# Side-chain substitutions in a nanobody against acylphosphatase

The target is acylphosphatase from the Terrabacteria group.

Target sequence: MKAFKGTVRGRVQGVGFRYSTRDVAIRLGLHGWVRNTPDGAVSVFAQGEEVAIDRFLEYLQEGPRVARVDAVMVDVVDIDLTLDRFEIR

Starting nanobody, numbered sequentially along the chain: EVQLLESGGGLVQAGDSLRLSCAASGRNFSDYDLGWFRQAPGKEREFVAAINRIGKLMYYADSVKGRFTISRDNAKNTVYLQMNSLKPEDTAIYYCAALLSTRLTVSIDENAYTYWGQGTQVTVSS

This is the structural model for those sequences.
Amino acid sequence: MKAFKGTVRGRVQGVGFRYSTRDVAIRLGLHGWVRNTPDGAVSVFAQGEEVAIDRFLEYLQEGPRVARVDAVMVDVVDIDLTLDRFEIR
Amino acid sequence: EVQLLESGGGLVQAGDSLRLSCAASGRNFSDYDLGWFRQAPGKEREFVAAINRIGKLMYYADSVKGRFTISRDNAKNTVYLQMNSLKPEDTAIYYCAALLSTRLTVSIDENAYTYWGQGTQVTVSS
């Protein structure tokens, strides 16, 4: 069980990124959240099994078809036991 | 195989910036994940930052987040560490390390890294 907090930069707002990210997280069994930031990035927190987290990180580097992902910056963080779903914030 | 050589270390004052470079020699630099680690006197070596082979995924230690930036230039076979807002606790020998990449993720575990440079000293005075 691992957790991370990430910042996704590029052309990533207004392109369905948050909805696509939630769909992928749900399919991978991950809990957490995703949101747009005021500076144009997408912020994400995800926790779950190590393999699912790795698959999720691979997805974040691509995003949905119309997005352009330039960078994914990641911190390894502690599990948040209060999270029981994956939501858009 | 890959040989790594760090440069750019030195003595600076708190609040200053430094940029470390790590030049790689050998073939297939673009197949490697790169990492920076550091070791202060009397302490265990610790993870600082890592970047995957395509340059899109970057990890940072919590102690350097927001202050340090890792980047790579595959055309120049070089990985960089831009260090801003330096603090005395950043004083350490900084090591560049490489791991043959098998996925688009990247490891923060020093034991996963196969090739290591000799290190460059960074000293931050208060």

All structures and outcomes here come from model predictions rather than experiments.

## Trial 1: K56R + R103L

In the binder's CDR2, K56 hydrogen-bonds to the backbone of target Q61 and V69. In CDR3, R103 forms a salt bridge with target E58. What happens with arginine at 56 and leucine at 103?

Result: Predicted binding is much weaker. R56 keeps the bond to Q61 but only leans against V69, and L103 finds no lasting partner. The lost charge pair may contribute, though the two effects cannot be separated.

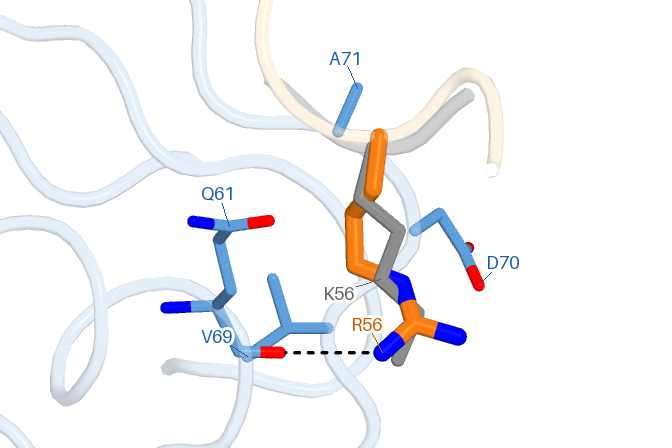
K56R near target Q61, V69, D70 and A71, with the old side chain gray, the new one orange and the target blue. Only one of the repeated predictions is pictured each time, with dashes for its possible hydrogen bonds; the discussion ignores those that don't recur across predictions.

## Trial 2: I54V + G55Y + K56H

Binder I54 and G55 only graze target Q61 and D70, respectively, while K56 holds the target backbone. How does CDR2 take three adjacent substitutions?

Result: The variant is strongly disfavored by the calculation. It cannot be placed reliably on the target, so any explanation is tentative. Tyrosine may strain a loop that relies on glycine's flexibility, and histidine lacks lysine's reach.

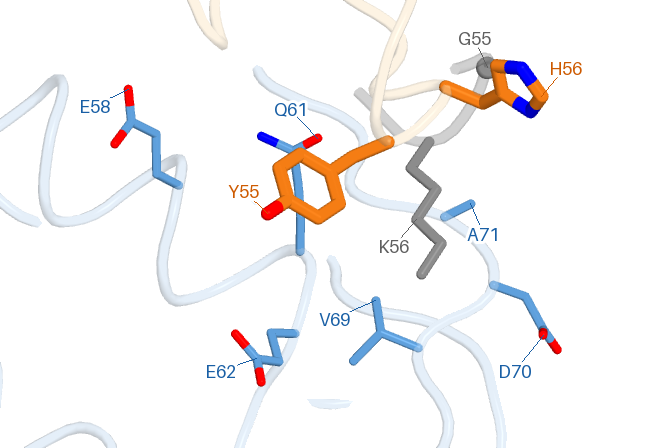
K56H and G55Y, laid onto the parent's pose, near target Q61, E62, V69 and D70.

## Trial 3: M58Q + D109Y

Binder M58 rests against target A71 and pairs, backbone to backbone, with target V72 and V74. D109 in CDR3 has no regular partner. What do glutamine and tyrosine do here?

Result: The pair is predicted to diminish binding. Q58 keeps the backbone pairing but leaves A71, and binder L57 loses touch with target Q61. Y109 makes no lasting contact, although an indirect effect remains possible.

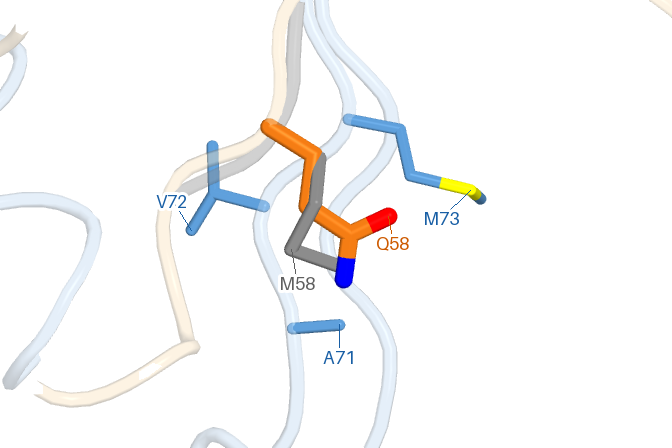
M58Q beside target A71, V72 and M73.

## Trial 4: L100R + E110G

Neither L100 nor E110, both in the binder's CDR3, touches the target consistently. Does replacing them matter?

Result: Predicted affinity is higher, and this variant becomes the parent sequence. R100 and G110 also stay clear of the target, so contacts do not explain the gain. The added positive charge might suit this acidic surface, or the loop may settle differently.

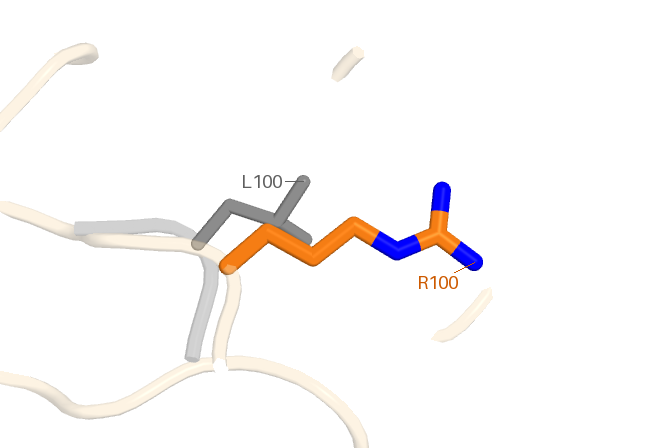
L100R, with no target residue close enough to draw.

## Trial 5: M58Q + V106D + N111H

Binder M58 still lies against target A71, while V106 and N111 in CDR3 have no stable contacts. How does Q58 fare in this company?

Result: The calculation favors the trio, and all three are carried forward. Q58 retains its backbone pairing, while D106 and H111 remain unengaged. Binder L57 now meets target L57, and binder L104 reaches target F4 and V76. Some contacts disappear, including binder L104's backbone bond to target Q61 and binder Y59's contact with target V76. Better leucine burial may account for the gain. Since M58Q also appears in trial 3, it cannot be judged apart from its companions.

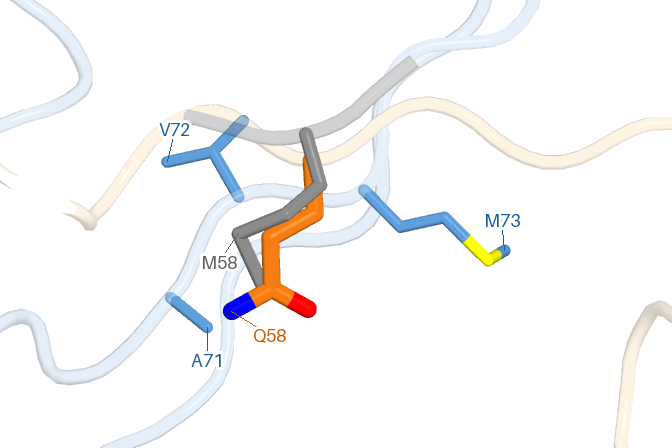
M58Q with target A71, V72 and M73 nearby.

## Trial 6: K56N + L104Y + T105P

Binder K56 now adds a salt bridge with target E62 to its hydrogen bonds. L104 nestles among target F4, I53, L57 and V76, and T105 touches target K2. Can asparagine, tyrosine and proline take over?

Result: Predicted affinity is far lower. N56 retains only its backbone pairing with target V72. Y104 gains a backbone bond to target D54 but gives up F4 and V76, while P105 just brushes target E50. Weakening a polar anchor and a hydrophobic anchor together probably explains the drop.

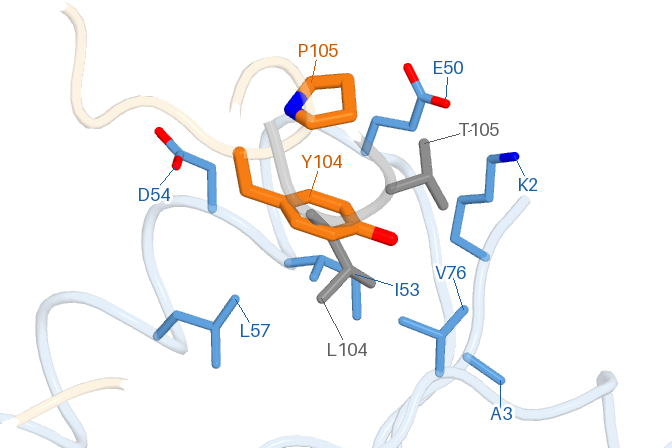
L104Y and T105P among target K2, E50, I53, D54, L57 and V76.

## Trial 7: T105D + I108V

In the binder's CDR3, T105 lies against target K2, and I108 against target V76. What comes of an acid at 105 and a smaller side chain at 108?

Result: The pair is predicted to be harmless but no real help, so the parent sequence stays. D105 forms a salt bridge with K2, and V108 still reaches V76. An exposed salt bridge may barely repay the cost of displacing water.

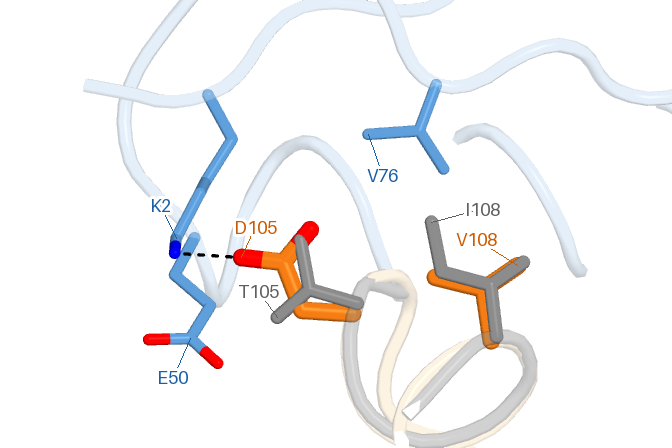
T105D and I108V near target K2, E50 and V76.

## Trial 8: L57Q + Y59K

Binder L57 sits against target L57, Q61 and V72, and binder Y59 covers target V74. How do polar side chains fare at these CDR2 positions?

Result: Predicted binding is weaker. Q57 hydrogen-bonds to target Q61 and the backbone of target L57 but loses V72, while K59 still touches V74. The new bonds apparently do not make up for poorer hydrophobic cover.

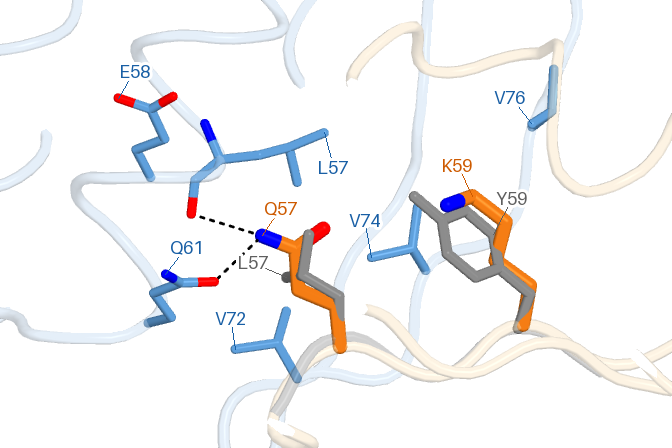
L57Q and Y59K facing target L57, Q61, V72 and V74.

## Trial 9: N52K + R103K

Binder N52, in CDR2, hydrogen-bonds to target Q61, and R103 now forms a salt bridge with target E50. Can lysine fill both roles?

Result: The calculation heavily disfavors this pair. K52 loses the hydrogen bond, K103 only skims target E50 and D54, and binder L104 slips off target F4 and V76. Positive charge alone may be insufficient at 103, though the change at 52 could equally be responsible.

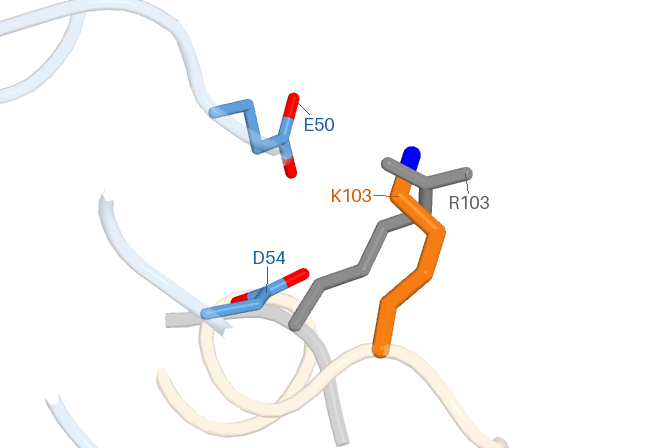
R103K near target E50 and D54.

## Trial 10: Y59L + L104P + I108K

Binder Y59 contacts target V74, L104 occupies the patch around target F4, and I108 meets target V76. What follows when all three are replaced?

Result: These substitutions are predicted to be harmful. L59 hardly reaches V74, P104 keeps only target L57, and K108 disengages. The shrinking hydrophobic contact is the likely cause.

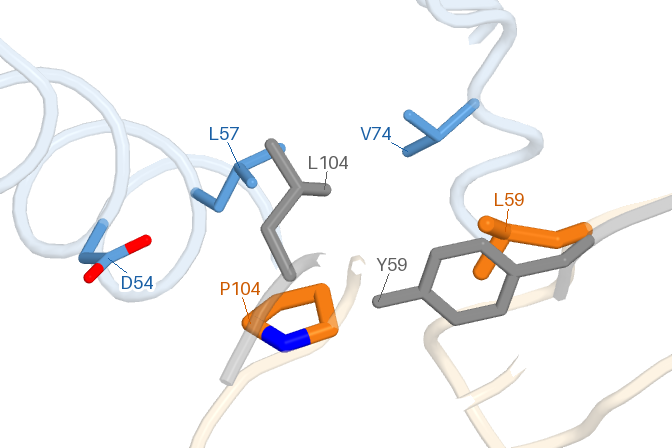
L104P and Y59L near target D54, L57 and V74, with the old binder laid onto the new pose.

## Trial 11: N52E + T102N

Binder N52 has its hydrogen bond to target Q61, whereas T102 in CDR3 only grazes target D54. What do glutamate and asparagine bring?

Result: Predicted affinity is lower. N102 stays as peripheral as the threonine, but E52 no longer bonds to Q61. That points toward position 52, where a longer, charged side chain may fit poorly.

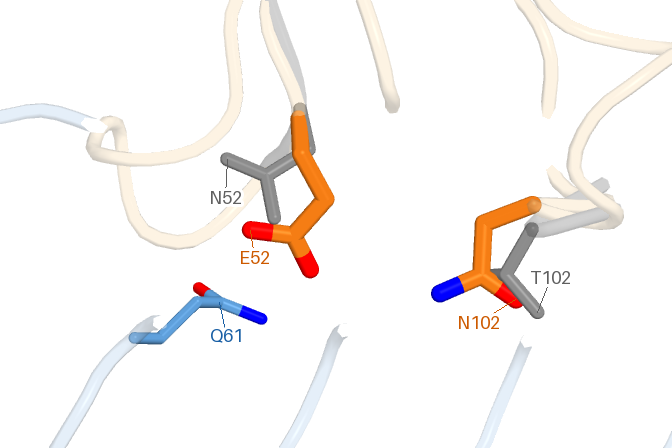
N52E and T102N, shown with target Q61.

## Trial 12: K56M + T105E + I108M

Binder K56 engages target Q61, E62 and V69, while T105 touches target K2 and I108 touches target V76. How do two methionines and a glutamate compare?

Result: The trio is predicted to diminish binding sharply. M56 lies along target Q61, V69 and D70 but lacks the amine that supplied hydrogen bonds and a salt bridge. E105 pairs with K2 yet approaches the like-charged target E50, and M108 keeps V76. Given the tolerance at 105 and 108 in trial 7, losing the lysine is the leading suspect.

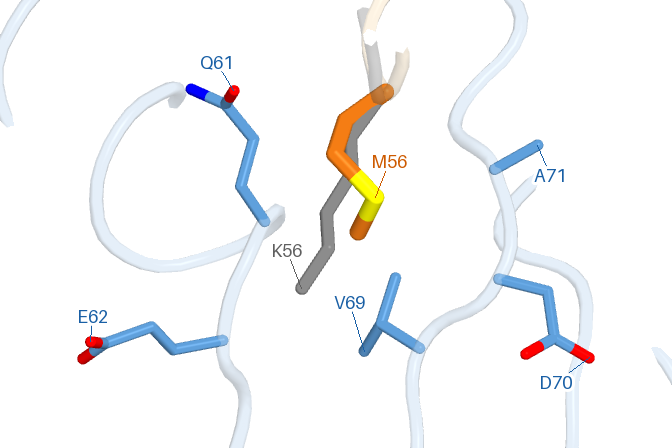
K56M beside target Q61, E62, V69, D70 and A71.

## Trial 13: N52G + Q58N + L104T

Binder N52 bonds to target Q61, Q58 pairs with the target strand at V72 and V74, and L104 covers the hydrophobic patch. What if each becomes smaller?

Result: The variant is disfavored by the calculation. G52 loses its contact, while N58 preserves the pairing and touches target M73. T104 hydrogen-bonds to target D54 but abandons target F4, I53 and V76. The losses at 52 and 104 seem to outweigh the additions.

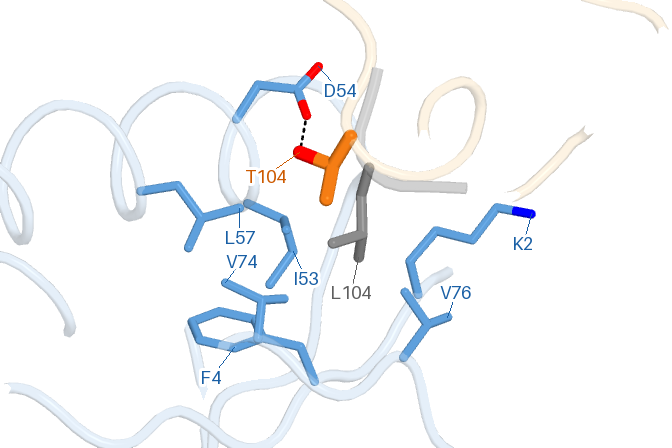
L104T among target F4, I53, D54, L57 and V76.

## Trial 14: N52Y + Y59L

Binder N52 again starts bonded to target Q61, with Y59 against target V74. What is the effect of adding a ring at 52 and removing one at 59?

Result: Predicted binding is far weaker. Y52 scarcely meets Q61, and although L59 touches V74, binder L57 shifts from target V72 to V74. Beyond losing the hydrogen bond, the bulky ring may displace CDR2.

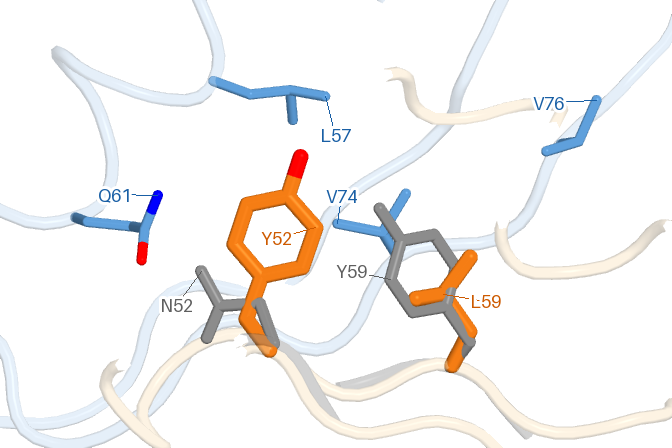
Y59L and N52Y near target L57, Q61, V74 and V76.

## Trial 15: N52L + I54Q + Q58L

Binder N52 bonds to target Q61, I54 now rests against that same residue, and Q58 pairs with the target strand. How does rearranging CDR2's polar and nonpolar groups turn out?

Result: The set is predicted to be very harmful. L52 makes no lasting contact, Q54 only brushes Q61, and binder L104 leaves target F4 and V76. L58 keeps the backbone pairing. Leucine approximates asparagine's shape but cannot hydrogen-bond through its side chain, which may be part of the cost.

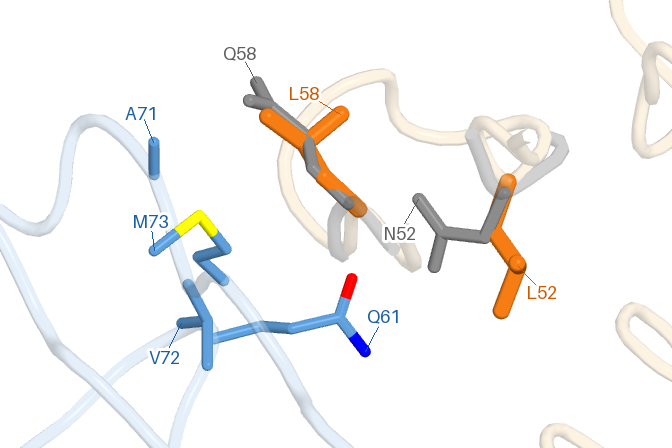
Q58L and N52L near target Q61, A71, V72 and M73.

## Trial 16: I54S + T102S

Binder I54 leans on target Q61, and T102 lies at the fringe of target D54. What does serine do at both positions?

Result: The pair is predicted to boost binding and becomes the parent sequence. S54 hydrogen-bonds to Q61, S102 has no regular contact, and binder K56 gives up its bond to target V69. A second small polar partner for Q61 plausibly explains the gain, though neither substitution is tested alone.

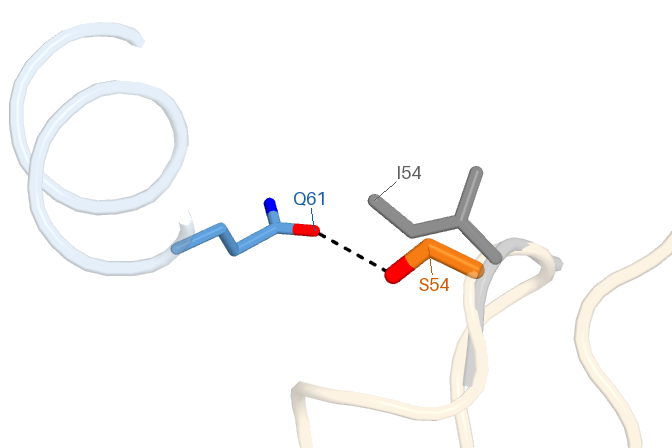
I54S beside target Q61.

## The final design

The best design combines I54S, M58Q, L100R, T102S, V106D, E110G and N111H. Its interface is modelled with confidence, and its predicted binding is much stronger than that of the starting nanobody.

Final sequence: EVQLLESGGGLVQAGDSLRLSCAASGRNFSDYDLGWFRQAPGKEREFVAAINRSGKLQYYADSVKGRFTISRDNAKNTVYLQMNSLKPEDTAIYYCAALRSSRLTDSIDGHAYTYWGQGTQVTVSS

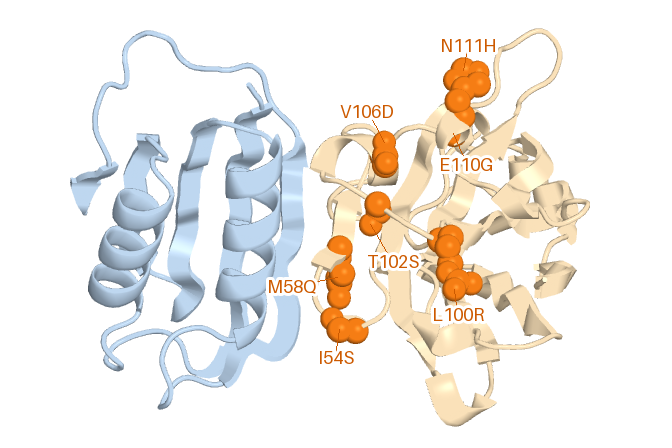
The final complex, with the target pale blue, the binder pale orange and the substituted side chains as orange spheres.

## What this target wants from a binder

The predictions favor a CDR2 that pairs with the target strand at V72 and V74 through the backbone of binder positions 56 and 58, a pairing that survives several side chains at 58. On the neighboring helix, target Q61 suits small hydrogen-bonding partners, namely binder N52 and S54. Lysine is favored at binder 56, where it reaches the backbone of target Q61 and the charge of target E62. Every variant replacing N52 or K56 fares worse, although each also carries other substitutions.

Between helix and sheet, the predictions favor hydrophobic cover: binder L104 on target F4, I53, L57 and V76, binder L57 on target L57 and V72, and binder Y59 on target V74. Binder 108 appears to accept isoleucine or valine against target V76. Around the rim, binder R103 pairs with an acidic target residue, D54 in the final model, and framework K65 pairs with target D75.

The calculations argue against trading the leucines' packing for hydrogen bonds, putting bulk or charge at binder 52, or expecting much from an extra exposed salt bridge. They also suggest that CDR3 positions with no direct contact are worth varying.